Client: The target is an SRPBCC family protein from Mycoplasmatota: MNYQVELLIDAPFEKVATLYVDLNLMPIWEIGLKSIEHTEKHLFETNSKGIFHFEFGEHKMPMKVSVEKNDLPYQIIQIFEVPGAWNRCDNHFLDRGEQTLWQMDVTFKFENDMNLPLERFVEKTKASMTVFKTFAEKDQ

The starting nanobody, numbered sequentially along its chain: EVQLVESGGGLVQAGGSLRLSCAASGSIDSLDILGWYRQAPGKQRVVVASIANPDKTDYSNSVKGRFTISRDNAKNTVYLQMNSLKPEDTAVYYCWLFRGFFINYWGQGTQVTVSS

Predicted starting complex, target first:
Amino acid sequence: MNYQVELLIDAPFEKVATLYVDLNLMPIWEIGLKSIEHTEKHLFETNSKGIFHFEFGEHKMPMKVSVEKNDLPYQIIQIFEVPGAWNRCDNHFLDRGEQTLWQMDVTFKFENDMNLPLERFVEKTKASMTVFKTFAEKDQ
Amino acid sequence: EVQLVESGGGLVQAGGSLRLSCAASGSIDSLDILGWYRQAPGKQRVVVASIANPDKTDYSNSVKGRFTISRDNAKNTVYLQMNSLKPEDTAVYYCWLFRGFFINYWGQGTQVTVSS
Repeated sequence: MNYQVELLIDAPFEKVATLYVDLNLMPIWEIGLKSIEHTEKHLFETNSKGIFHFEFGEHKMPMKVSVEKNDLPYQIIQIFEVPGAWNRCDNHFLDRGEQTLWQMDVTFKFENDMNLPLERFVEKTKASMTVFKTFAEKDQ
Repeated sequence: EVQLVESGGGLVQAGGSLRLSCAASGSIDSLDILGWYRQAPGKQRVVVASIANPDKTDYSNSVKGRFTISRDNAKNTVYLQMNSLKPEDTAVYYCWLFRGFFINYWGQGTQVTVSS
């Protein structure tokens, strides 16, 4: 499953990129994130690895997170893995003066055929991106 | 938290019909995907049907034209109408809810047995 989404953020792209990787502020916009475990010193460097501990109700979900490429403020590519699923997010932050065009190329690979509708995943991704947009547009 | 409870399974003759129901104890989100899986003895669990909304359904090739999935959001319930049942439809049928990008909820299952 592969799709592209984009969203305009009313904030300068260097601010947006800085907020995107701020670990102290991340639980505000990454819903369900409870803690972050590093296996290396710097989680957001190229080839860095860590574990994000999510909780959704009683459901605990440790997620392996790695950085394929860090070229911030312009681009960051992240890999997310749980048992039975693999996700790659290729984020571009395009300078639009006082605004940022956030473009994301999303790939999912599932171990089992789930017949999941792509349109639903696009909607979910845009909803999650909107949470970050709302956060990034506020004064921190 | 969502709990799923299936009902409506049983023994039926080939060519017969059954209607499975799945009641959710928690709220169903508008972005949730609901569906039915089945597992025959000694086999892997496989998808039967899914529903994202009333107009967005999908079926495995083995059940197309015979099975119909529907949901009643007011009752937090998903249904599987199974017509023209065959012995190869014999399995435990599991209600399933997919939330977010990674979260699967499963019911305990209901047995369907189709005798020839």

Consultant: Every structure and binding outcome here is a prediction from a modeled interface, not a measurement.

Client: Tell me whether F101G, in the binder's CDR3, affects binding.

Consultant: It seems to: predicted binding weakens sharply. F101 rests against target F108, F121, K124 and T125, while the glycine variant has no reliable pose. Removing the side chain probably empties a largely hydrophobic space.

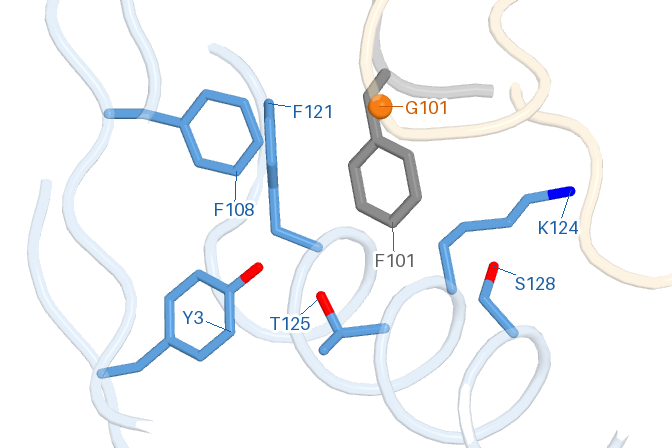
F101G near target F108, F121 and K124, with the old side chain gray, the new orange and target residues blue. Each close-up shows one of several predicted models, with close polar atoms joined by dashes; the text counts only contacts that most of the models share.

Client: Gain, loss or no change from R99F, in the same loop?

Consultant: A large predicted loss. R99 only grazes target K124, and with phenylalanine the binder finds no clear placement. So little contact doesn't explain the drop.

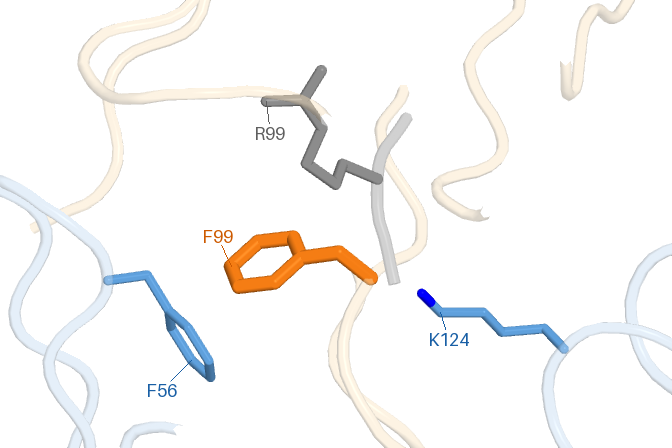
R99F beside target F56 and K124.

Client: Up, down or flat for F101L?

Consultant: Far down, as modeled, with no dependable pose. Leucine stays hydrophobic, but in this arrangement it may not replace the ring's broad contact with target F108 and F121.

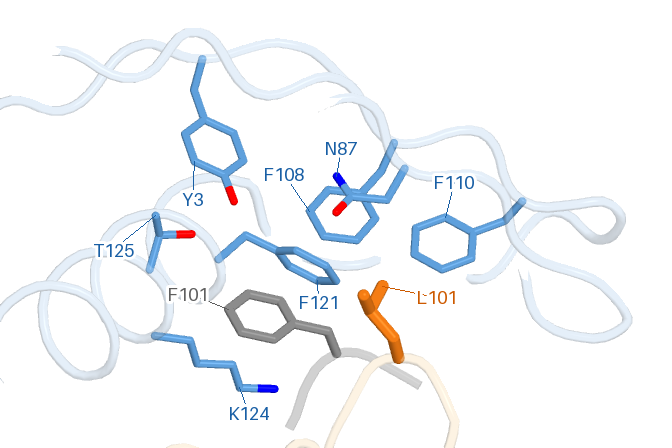
F101L overlaid on the incumbent's pose, near target F108, F121 and K124.

Client: Does F98W, also in CDR3, affect binding?

Consultant: It seems to: predicted binding weakens. F98 nestles against target M114, L116 and F121, whereas tryptophan leaves the pose uncertain. Its larger ring may not fit.

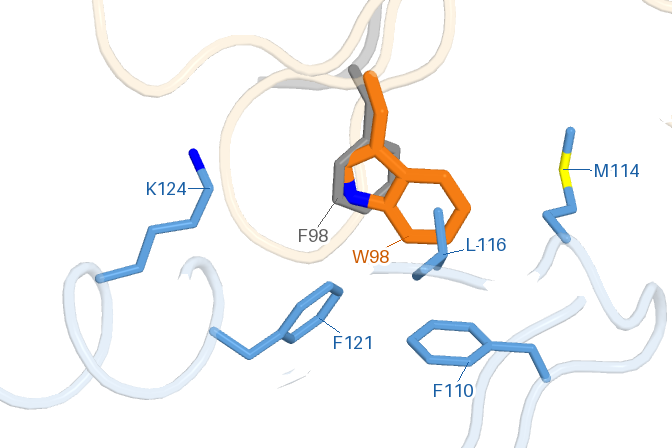
F98W among target M114, L116 and F121.

Client: Gain, loss or no change from F102I/N104Q in CDR3?

Consultant: A large predicted loss, without a trustworthy pose. F102 lies on target strand residues M61, M63, V82, A85, N87 and F108, while N104 just brushes target M114. Losing the ring is the likelier cause, but this trial cannot separate the mutations.

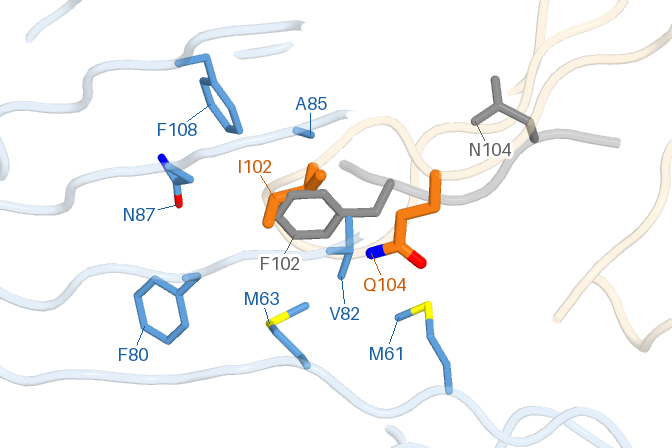
F102I/N104Q with target M61, M63, V82 and F108.

Client: Up, down or flat for I33V in CDR1?

Consultant: Down, by prediction. I33 meets target L116, P117 and R120, and the valine variant doesn't dock convincingly. One carbon shorter, it may not reach them as well.

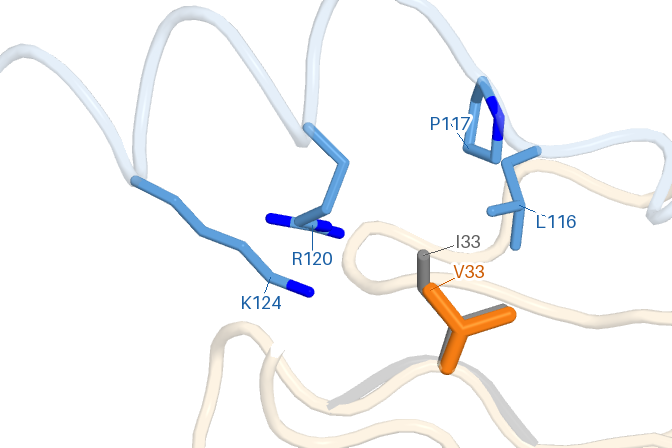
I33V overlaid on the incumbent's pose, near target L116, P117 and R120.

Client: Tell me whether A52S in CDR2 affects binding.

Consultant: It seems to: modeled binding weakens. A52 lightly touches target P117 and R120, and serine gives no settled pose. A hydroxyl may suit this spot poorly, though the contacts offer little evidence.

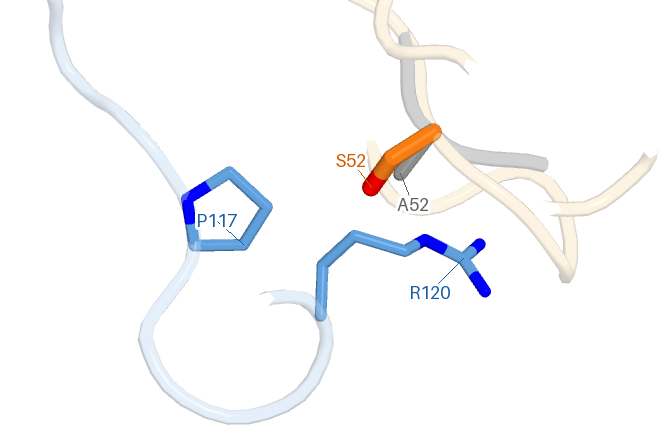
A52S overlaid on the incumbent's pose, near target P117 and R120.

Client: Gain, loss or no change from A52L/K56S, both in CDR2?

Consultant: A predicted gain, making this the incumbent. The pose shifts, and L52 leans on E123 and K124 of the target helix, presumably on their carbon stems. Binder position 56 trades a salt bridge with target E119 for hydrogen bonds to target R120, including one through the backbone. Binder L31 gains a backbone hydrogen bond to target K124, and binder E1 escapes a like-charge approach to target E58. Neither mutation can take sole credit.

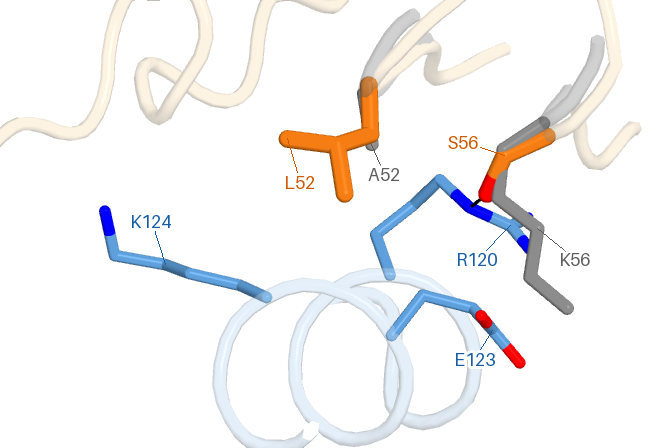
A52L/K56S with the old binder overlaid on the new pose, beside target R120, E123 and K124.

Client: Up, down or flat for N104M?

Consultant: Far down, in the prediction. N104 now rests on target M114, and methionine yields no reliable pose. A hydrophobic neighbor ought to suit it, so the contacts don't explain this.

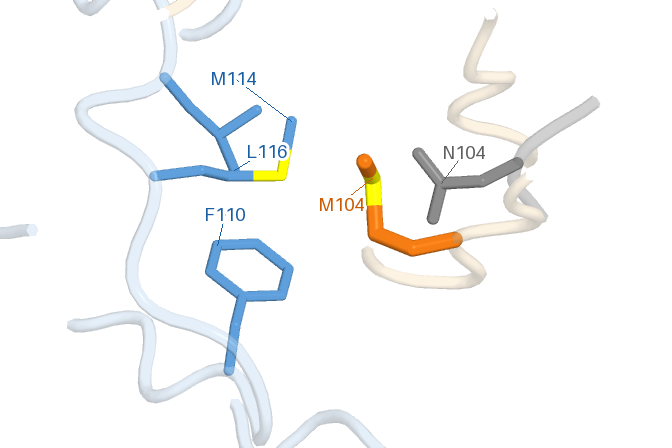
N104M near target F110, M114 and L116.

Client: Does I33D/F101L affect binding?

Consultant: It seems to: predicted binding falls steeply, and the pose becomes uncertain. In the incumbent, I33 contacts target R120, F121 and K124, and F101 has moved to target E30, F54, M63 and F80. Burying aspartate against F121 could be costly, but both mutations disturb packing.

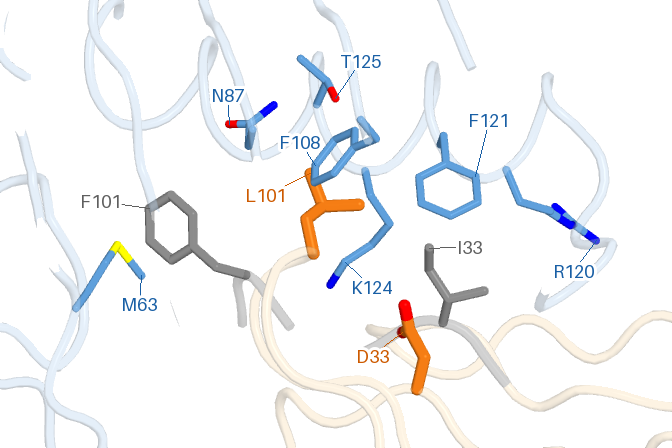
I33D/F101L with target M63, R120, F121 and K124.

Client: Gain, loss or no change from L31F in CDR1?

Consultant: A predicted loss. L31 touches target A127 and makes that backbone bond to target K124, while F31 holds no lasting contact. The ring may be too bulky to stay there. A new salt bridge from binder D32 to K124 apparently doesn't compensate.

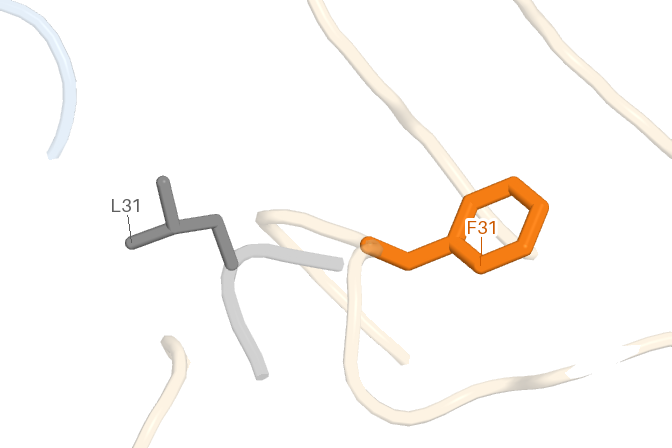
L31F with the old binder overlaid on the new pose, and no target residue close enough to draw.

Client: Up, down or flat for F101L alone on this incumbent?

Consultant: Up, as modeled, so it carries forward. Leucine keeps target M63 and F80, leaves E30 and F54, and reaches N87 and F108. Binder R45 and W106 also pick up target M114, which N104 releases. The same mutation hurts the starting design, so the shifted pose probably offers a space better suited to leucine. This also points to I33D as the liability in I33D/F101L.

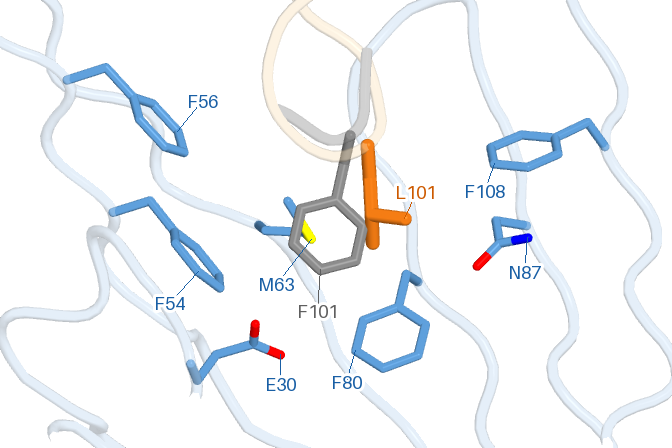
F101L among target F54, M63, F80, N87 and F108.

Client: Tell me whether G100L in CDR3 affects binding.

Consultant: It seems to: predicted binding weakens. Glycine only skims target F56 and K124, whereas leucine engages target F54, F56, M61 and M63. But the pose shifts, and binder F102 loses target M63, F80 and E81. The added bulk seems to displace a more valuable neighbor.

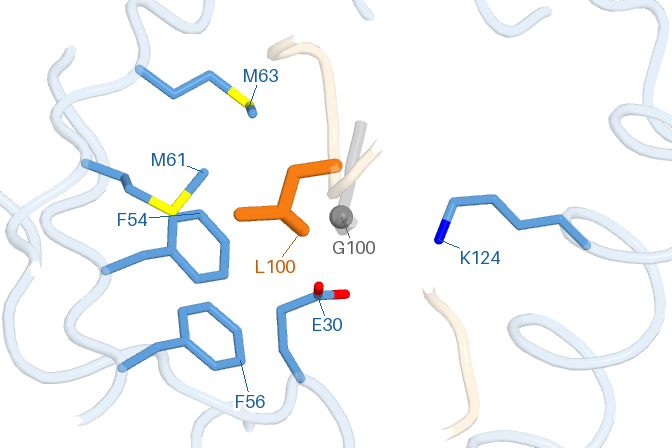
G100L near target F54, F56, M61 and M63.

Client: Gain, loss or no change from F102I alone?

Consultant: A predicted loss. Isoleucine retains target M63, V82, A85, W86, N87 and F108 but gives up M61, F80 and E81. A compact branched side chain probably cannot cover the strands as the flat ring does.

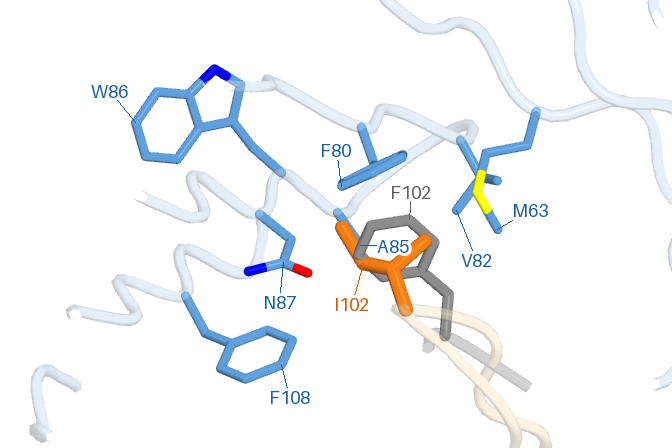
F102I among target M63, F80, V82 and F108.

Client: Up, down or flat for R99N?

Consultant: Far down, by prediction, with no clear pose. R99 now lies against target F56, where its long, positive side chain could suit the aromatic face. Asparagine lacks that reach and charge, and phenylalanine also fares badly in the starting design, so arginine itself may matter.

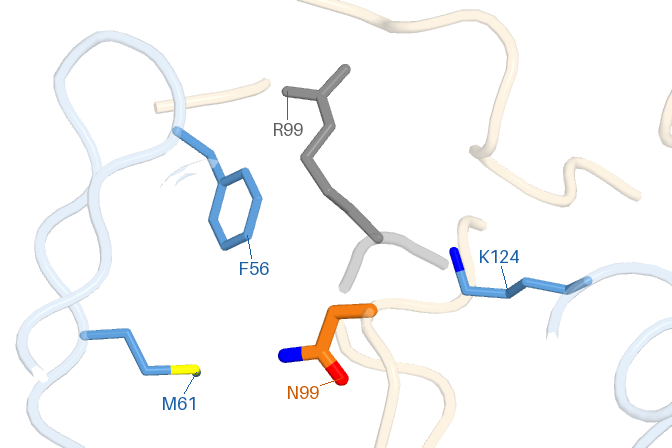
R99N overlaid on the incumbent's pose, near target F56, M61 and K124.

Client: Does N104Q alone affect binding?

Consultant: It seems to: predicted binding improves, and this becomes the incumbent. N104 has no persistent contact, while the longer glutamine just reaches target F110, M114 and L116. Binder R45 loses M114. Such faint contacts explain little, though methionine's result on an earlier incumbent suggests that length alone isn't enough.

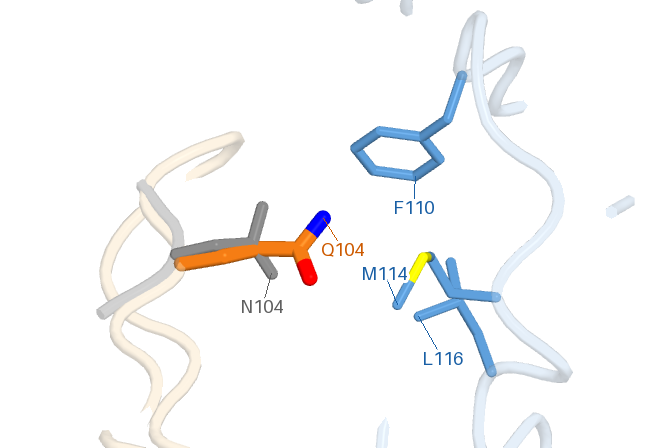
N104Q near target F110, M114 and L116.

Client: Gain, loss or no change from F102I/I103V in CDR3?

Consultant: A predicted loss. Position 102 lets go of target M61, W86 and F110, and position 103 keeps M61 but loses target F56 and H59. Binder Y105's hydrogen bond to H59 goes too. Both side chains shrink, but since F102I hurts alone, valine's share is unclear.

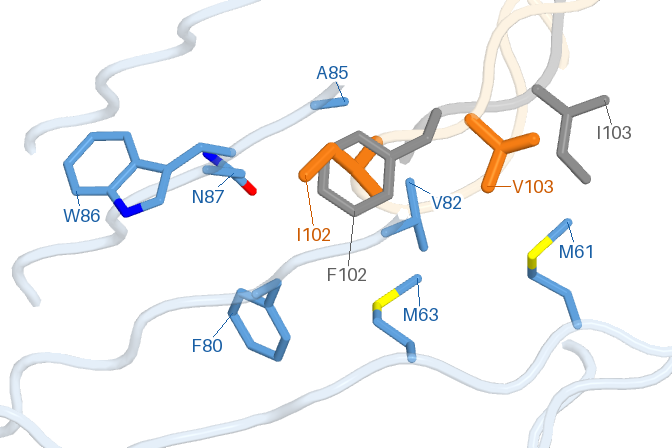
F102I/I103V with target M61, M63, F80 and W86.

Client: Up, down or flat for F98L?

Consultant: Far down, as modeled. F98 spans target F110, F121 and K124, while leucine keeps only F121. Binder I33, L52 and L101 also lose contacts. With tryptophan unfavorable in the starting design, phenylalanine appears to have the size and shape this site prefers.

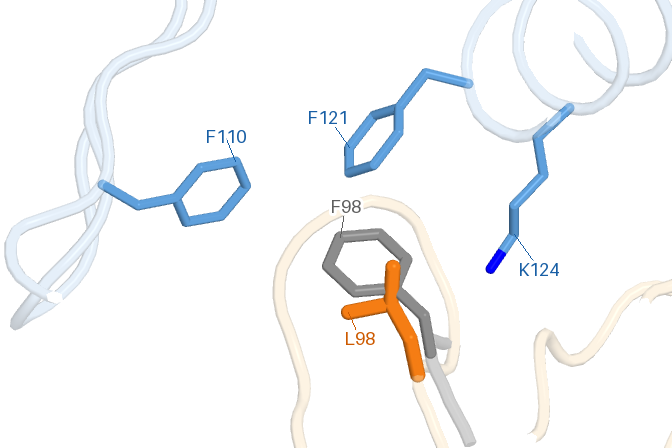
F98L beside target F110, F121 and K124.

Client: Which design is best overall?

Consultant: The one carrying A52L/K56S/F101L/N104Q, which has a confidently modeled interface and is predicted to bind far better than the start: EVQLVESGGGLVQAGGSLRLSCAASGSIDSLDILGWYRQAPGKQRVVVASILNPDSTDYSNSVKGRFTISRDNAKNTVYLQMNSLKPEDTAVYYCWLFRGLFIQYWGQGTQVTVSS

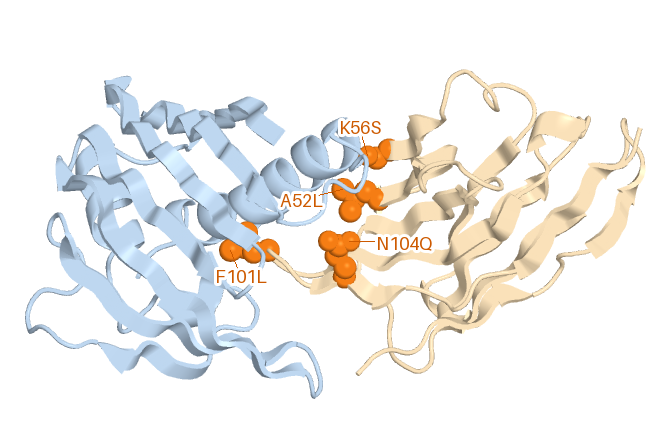
The final complex, with the target pale blue, the binder pale orange and the mutated side chains as orange spheres.

Client: What does this target want from a binder?

Consultant: The predictions favor a hydrophobic CDR3 fitted against the target's strands and helix. Binder F102 covers the strand surface around target M63, F80 and F108, and binder F98 bridges target F110 and F121, with phenylalanine preferred at both. In the final pose, the binder does best with leucine at 101, glycine at 100, arginine at 99 against target F56, and glutamine at 104. Binder I103 adds packing on target F56, H59 and M61.

Along the target helix from R120 to A127, the predictions favor aliphatic side chains at binder 31, 33 and 52, with S56 hydrogen bonding to target R120, although L52 and S56 are supported only as a pair. They disfavor shrinking binder 33, 98 or 102, adding bulk at 31, 98 or 100, replacing R99, and placing aspartate at 33, serine at 52 or methionine at 104. Preferences can depend on the pose, so a mutation rejected in one arrangement may deserve another trial once the binder shifts.